A tryptophan on a strand, surrounded by loops bearing aspartates and histidines, marked the binding site on the target, a DUF7352 domain-containing protein from Streptosporangiales.

The target sequence was: MTTSYKQMFRYAVPIDDNPHLLRLAADPVKVATCTIGTMTPGVEFWAEWRHDVQLAERTFQVFGTGHPVPVNAIHRGTAERDMHGLVWHLYELEPNRG

The starting design, a 93-residue helical minibinder, was: MASEEERREIRRLVRRMARIYRRGATSESRREMRRLLEEVIRRTRASREIRRRRRAVSRNNFLGQHYVFMIAVRDYARRNGLSVEELIPPELQ

Predicted starting complex, target first:
């Protein structure tokens, strides 16, 4: 009976030049800007978690407006303009499979 | 009050930044982004907080340097009663 619940978890991706690996059970919803730790600008998002769903390794990267994005990347959300007036976009990158 | 010459110089820096930003990160563009960031920090007379952010961002962090650059420009516009559209191309906003 207790395994029939689901939860909404928060994840964060720093605004940098790097892809970031996260383990998710569902697609991101609601994307916003945040500060990671004390000074690192980032993008946060939420995704549902379920006990009965296998976590998948998924790769994310943040891009700014006008920044080139790989053609195969999948848009997952765009944050509202942050406190400094900037807009950040969350993309999911294709996995590197051997 | 911001002089016309000063505004012209800042617009020039923003246009140069926009060109490398649109091409994306390479070893060369990371170095150029850092150089532009240092210059815009000086020309906008960026606050102590903004200078602290510049010190905290890695020289290899292309997006982080761009972020601090844009913060400096937008703060300059605010302090001088200028519209952001006057300094930053709308396609980058």
């Amino acid at each position: 009976m207790t395994t029939s619940y689901k939860q909404m978890f928060r994840y964060a991706v720093p605004i940098d030049d790097n892809p970031h690996l996260l383990r998710l059970a569902a697609d991101p919803v609601k994307v916003a800007t945040c500060t990671i730790g004390t000074m690192t600008p980032g993008v946060e998002f939420w995704a549902e978690w379920r006990h009965d769903v296998q976590l998948a390794e998924r790769t994310f990267q943040v891009f700014g407006t006008g920044h080139p994005v790989p053609v195969n990347a999948i848009h997952r959300g765009t944050a509202e303009r942050d406190m400094h007036g900037l807009v950040w976009h969350l993309y999911e990158l294709e996995p590197n499979r051997g | 009050m911001a002089s016309e010459e000063e505004r012209r110089e800042i617009r020039r820096l923003v246009r140069r930044m926009a060109r490398i930003y649109r091409r994306g990160a390479t070893s060369e563009s990371r170095r150029e982004m850092r150089r532009l960031l240092e210059e815009v920090i000086r020309r906008t007379r960026a606050s102590r907080e903004i200078r602290r952010r510049r010190r905290a961002v890695s020289r290899n962090n292309f997006l982080g340097q761009h972020y601090v650059f844009m913060i400096a420009v937008r703060d300059y516009a605010r302090r001088n009663g200028l519209s952001v559209e006057e300094l930053i191309p709308p396609e980058l906003q």

All structures and changes in binding described here were computed, and none was measured at the bench.

At the start, the binder's fourth helix laid L63 and Y67 against that tryptophan, target W88, while the backbone of binder residues 62 and 63 hydrogen-bonded to target D17.

Against this starting design, the first candidate, L92A, ranked lower for predicted binding. The leucine, in the binder's tail, had only grazed target T65 and G66. The alanine variant could not be placed reliably, and such slight contacts did not explain the decline.

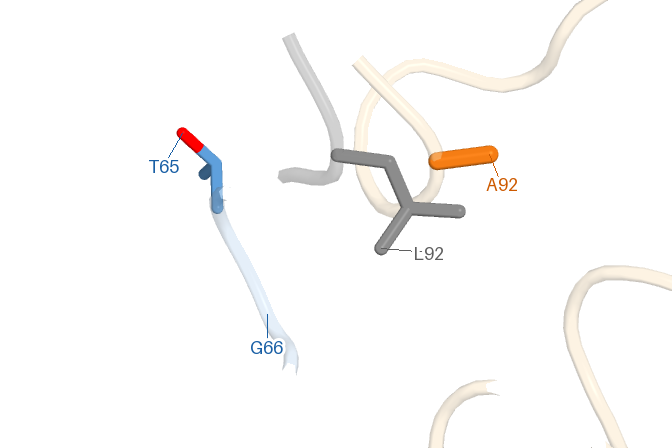
L92A is shown near target T65 and G66, with the old side chain gray, the new one orange and target residues blue. In every panel, a dashed line is a polar contact in that particular model; the description keeps to bonds found in a majority of the models.

Two substitutions were made in the fourth helix, L63K and H66F, and the predicted outcome was an improvement. Leucine had rested against target I15, D16, H67 and W88. Lysine lay along D16, F63 and H67 and hydrogen-bonded to the backbones of D16 and V62, whose carbonyls plausibly suited its amino group. Phenylalanine packed against W88, which histidine had scarcely reached. Although binder Y67 lost its hydrogen bond to target D82, both substitutions were carried forward.

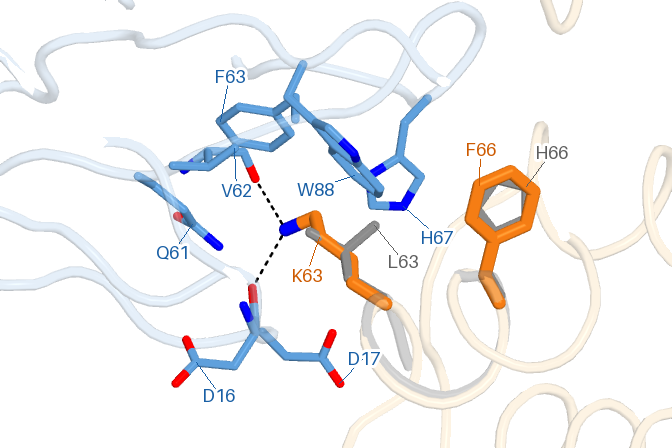
L63K and H66F are shown with target D16, V62, H67 and W88.

R52V, I71Y and Q93W together were a probable impairment to predicted binding. The original residues had touched target M39, H84 and R81, respectively. With no dependable model of the new complex, no single substitution could be blamed.

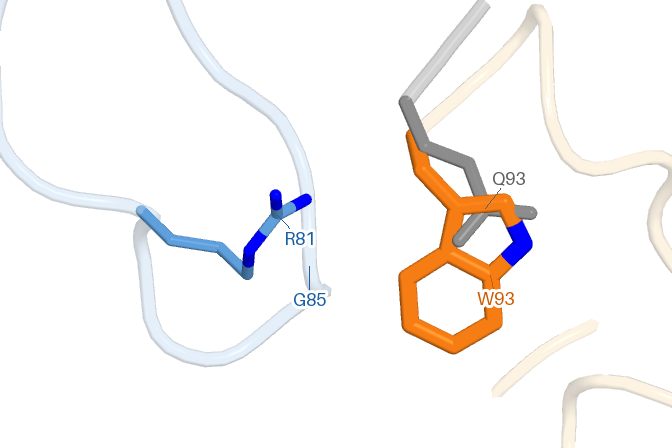
Q93W is shown with target R81 and G85.

R74Y was predicted to make the binder hold the target better, and it was kept. This fourth-helix arginine had touched only target G85, whereas tyrosine covered H84, G85 and L86 and hydrogen-bonded to the G85 backbone. A flat ring tipped with a hydroxyl apparently suited this loop.

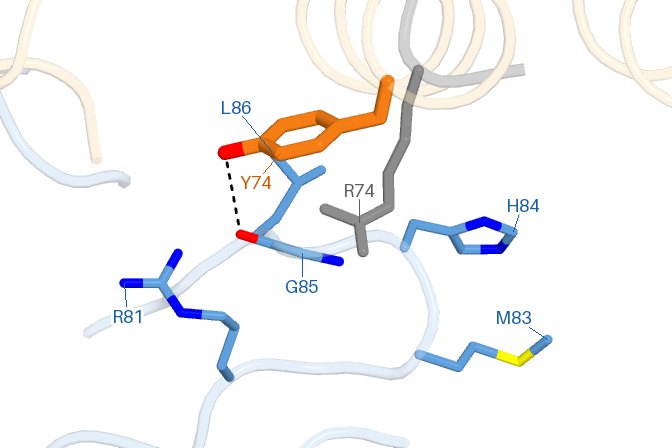
R74Y is shown with target H84, G85 and L86.

The F62L candidate seemed, by computation, to bind about as strongly as the best design so far, and was not adopted. Both residues bonded to target D17 through their backbone, which may explain why the exchange mattered little.

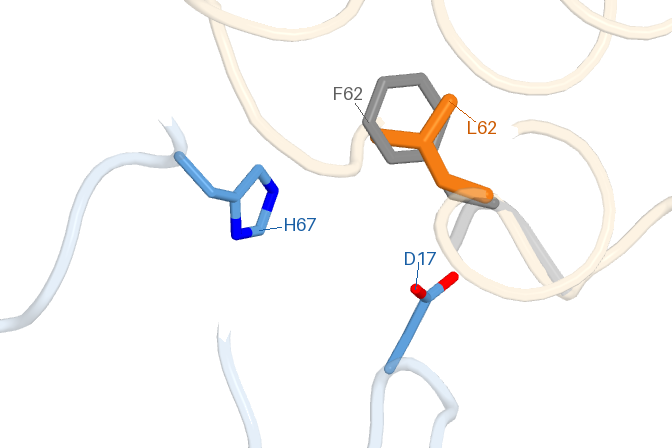
F62L is shown with target D17 and H67.

Grafting Y21T, R52I, F62L and L92Y onto the best design so far improved its modelled grip, and all four were retained. In the first helix, threonine gave up tyrosine's hydrogen bond to the target G64 backbone. In the third, isoleucine kept the contact with target M39, a natural hydrophobic partner. The new tail tyrosine settled against target G66, while binder A25 and F66 gained contacts with target D17 and H67, respectively. F62L alone had been neutral, but the credit could not be divided further.

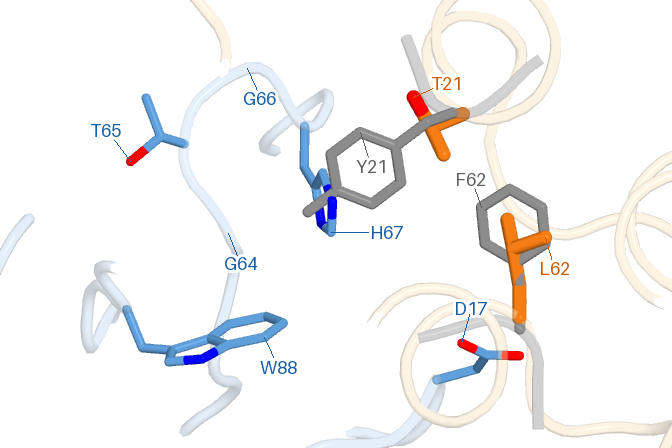
Y21T and F62L are shown with target D17, G64 and H67.

Benchmarked against the best design so far, the candidate with R22P, L62E and K63M ranked far lower for predicted binding. It yielded no trustworthy arrangement on the target, and each substitution was suspect. Proline could have disrupted the first helix, glutamate could have repelled target D17, and methionine lacked the amino group that had bonded to the target D16 backbone.

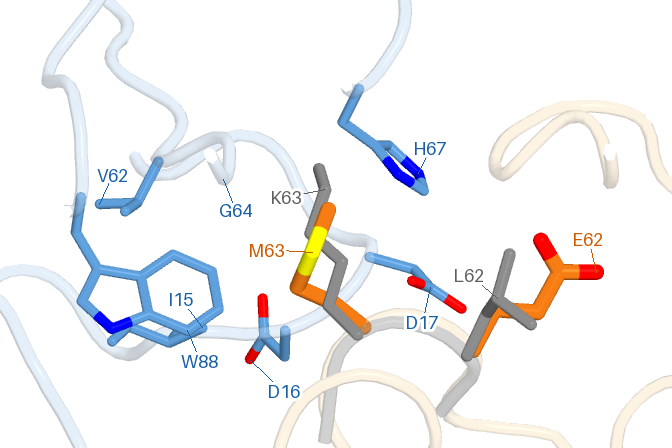
K63M and L62E are shown with target D16, D17 and V62.

The binder next received I52L, N60S and L62G, and the outcome was a decline in computed binding. Position 52 lost steady contact with target M39, while serine, like asparagine, only brushed D17. Glycine preserved the backbone bond to D17, but neighbouring binder K63 lost its bond to the D16 backbone, perhaps because glycine loosened the start of the helix.

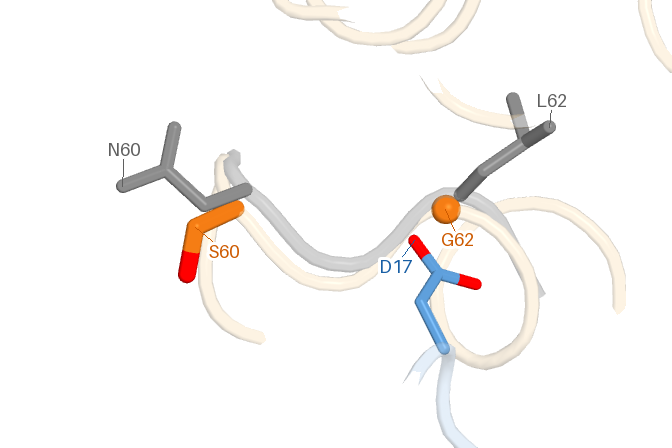
L62G and N60S are shown with target D17.

For T21F, N61D and K63A, the prediction was a probable impairment, and a large one. The complex could not be modelled with confidence. Alanine necessarily removed lysine's side-chain hydrogen bonding, and aspartate put a negative charge where asparagine had touched target D16. Either might have hurt, as might the added bulk near target H67 and P68.

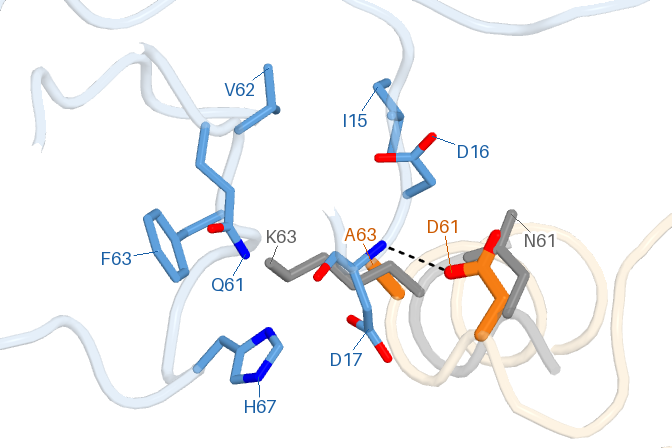
K63A and N61D are shown with target D16, D17 and V62.

L37A, K63L and Y76F were predicted to make the design bind far worse. The restored leucine touched target I15 and W88 but forfeited the hydrogen bond to the D16 backbone, suggesting that hydrophobic contact was a poor exchange for it. Binder positions 37 and 76 had no steady target contact before or after, though they might have affected the fold.

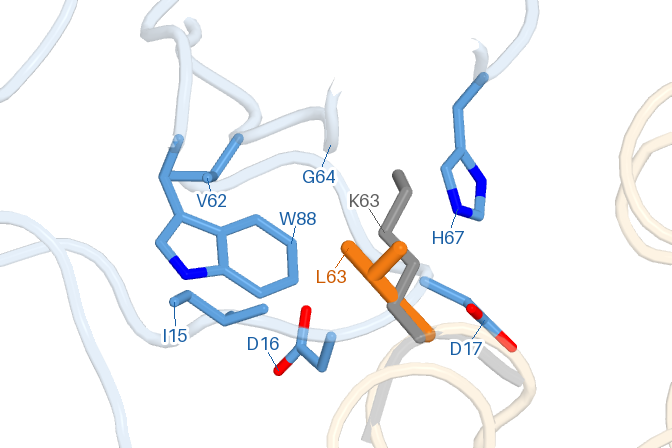
K63L is shown with target I15, D16, H67 and W88.

The candidate bearing L62Q, K63A, Y74W and Q93R appeared in the model to bind far less strongly than the best design so far. Backbone bonds from binder positions 62 and 93 survived, but alanine packed only against target I15, and tryptophan only against H84. The side-chain hydrogen bonds to the D16 and G85 backbones both vanished, a plausible source of the decline.

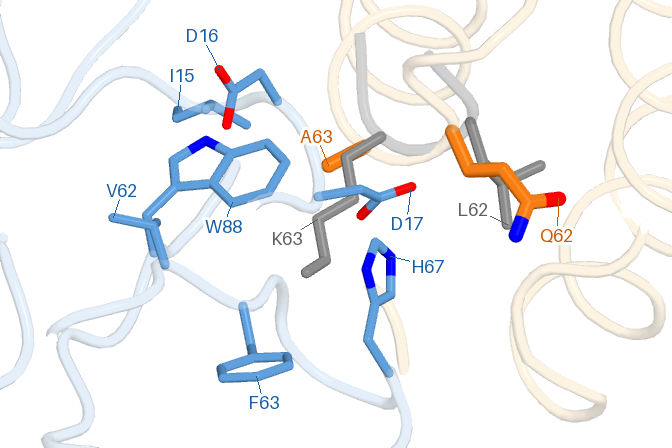
K63A and L62Q are shown with target I15, D16 and D17.

Adding N61H and G64F greatly loosened the predicted grip. Histidine, just before the fourth helix, gained a hydrogen bond to the target D17 backbone. Phenylalanine reached I15, D16, T40 and P41, where glycine had merely skimmed I15. These richer contacts did not account for the result, although crowding was one possibility.

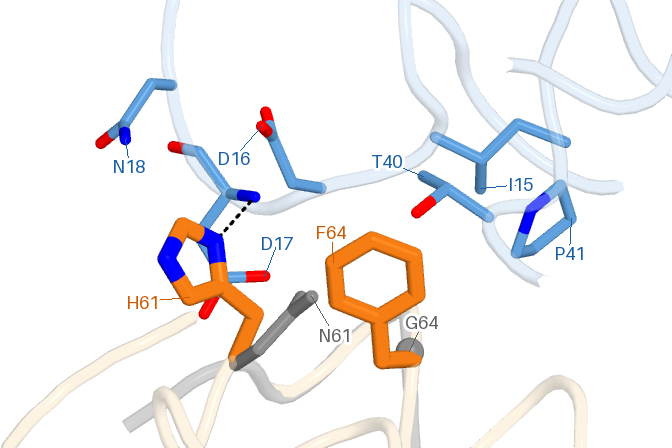
N61H and G64F are shown with target I15, D16, D17 and P41.

Set against the best design so far, the candidate with R30K, E85D and Y92M ranked higher for predicted binding and replaced it. Position 30, in the second helix, lost its salt bridge with target D17. Methionine only grazed T65 and G66, and binder loop position 85 still had no steady partner. Binder T21 gained packing against target H67, but the contacts offered no clear explanation.

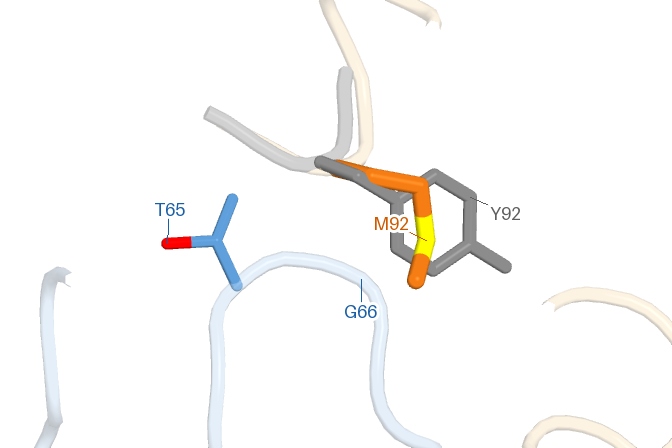
Y92M is shown with target T65 and G66.

Tyrosines were introduced as R53Y, N60Y and N61Y, and computed binding declined steeply. Each kept its predecessor's contacts, and Y61 also reached target D17. Elsewhere, binder I52 left target M39, even as A56 met it and K30 formed a salt bridge with D17. The interface had shifted, but the cause of the loss was unclear.

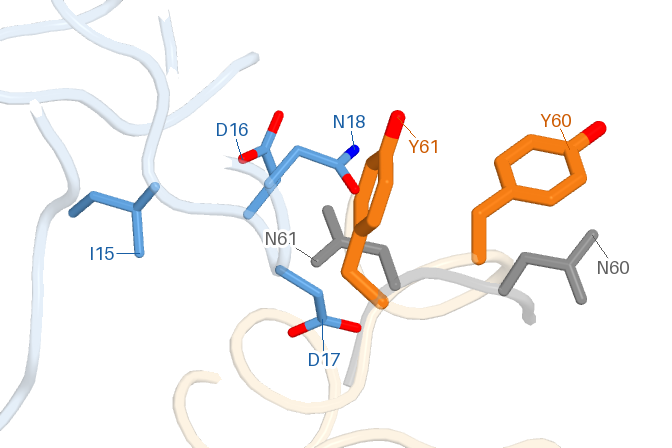
N61Y and N60Y are shown with target D16 and D17.

K63L, Y74F and M92L amounted to a probable severe impairment of modelled binding. Leucine at 63 lost the hydrogen bonds to the target D16 and V62 backbones. Phenylalanine still covered H84, G85 and L86 but had no hydroxyl to offer G85, and the tail contact remained marginal. With so much packing preserved, the missing hydrogen bonds were the likeliest cause.

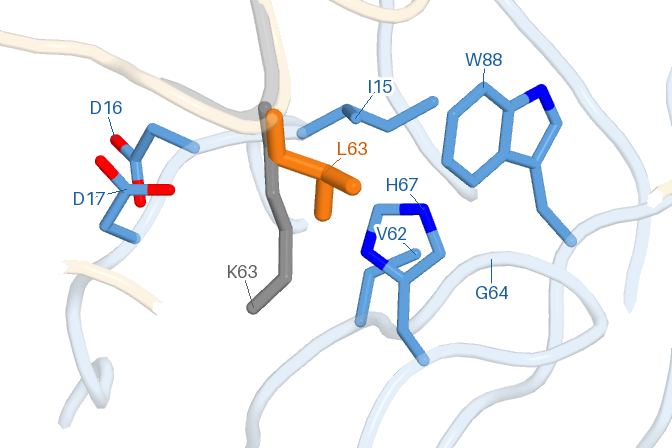
K63L is shown with target D16, V62 and W88.

A56L and Q93I were expected to make the design bind worse. The third-helix leucine, like alanine, hardly reached target M39, and the terminal residue kept its backbone bond to R81. The contacts left this decline unexplained.

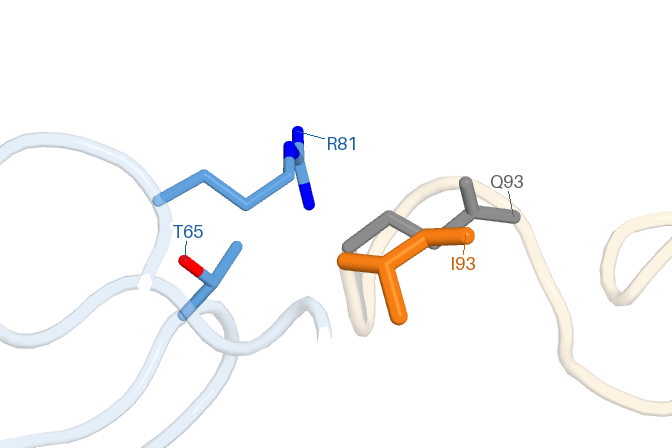
Q93I is shown with target T65 and R81.

The best design overall was the thirteenth candidate, which ranked far above the start for predicted binding and carried Y21T, R30K, R52I, F62L, L63K, H66F, R74Y, E85D and L92M.

Its sequence was: MASEEERREIRRLVRRMARITRRGATSESKREMRRLLEEVIRRTRASREIRIRRRAVSRNNLKGQFYVFMIAVYDYARRNGLSVDELIPPEMQ

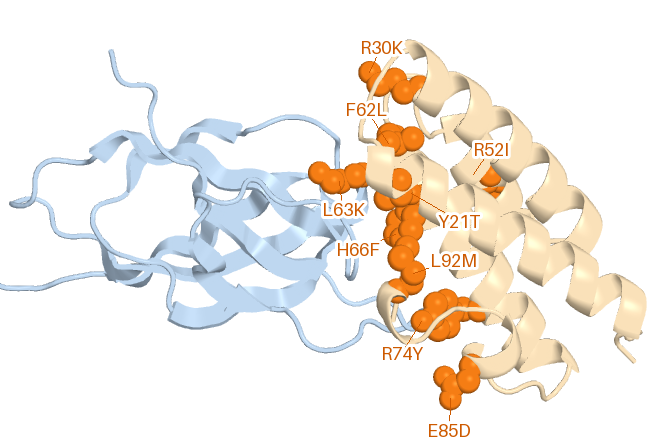
The final complex is shown with the target pale blue, the binder pale orange and side chains that differ from the start as orange spheres.

The predictions favored an interface carried by the binder's fourth helix, with side chains that both packed against the target and hydrogen-bonded to its backbone. Tyrosine at 74, facing target G85, was the only gain shown in isolation. Lysine at 63, facing D16 and V62, had consistent support, since every candidate that replaced it fared far worse, though always alongside other substitutions. Between them, aromatic F66 and Y67 covered target W88, and hydrophobic M70 and I71 met L86 and H84, while I52 reached M39 from the third helix. Position 62 bonded through its backbone and accepted leucine or phenylalanine. The predictions disfavored alanine at 92, and combinations that put nonpolar residues at 63, removed the hydroxyl at 74, or added bulky rings at 60, 61 and 64, even where those rings made new contacts.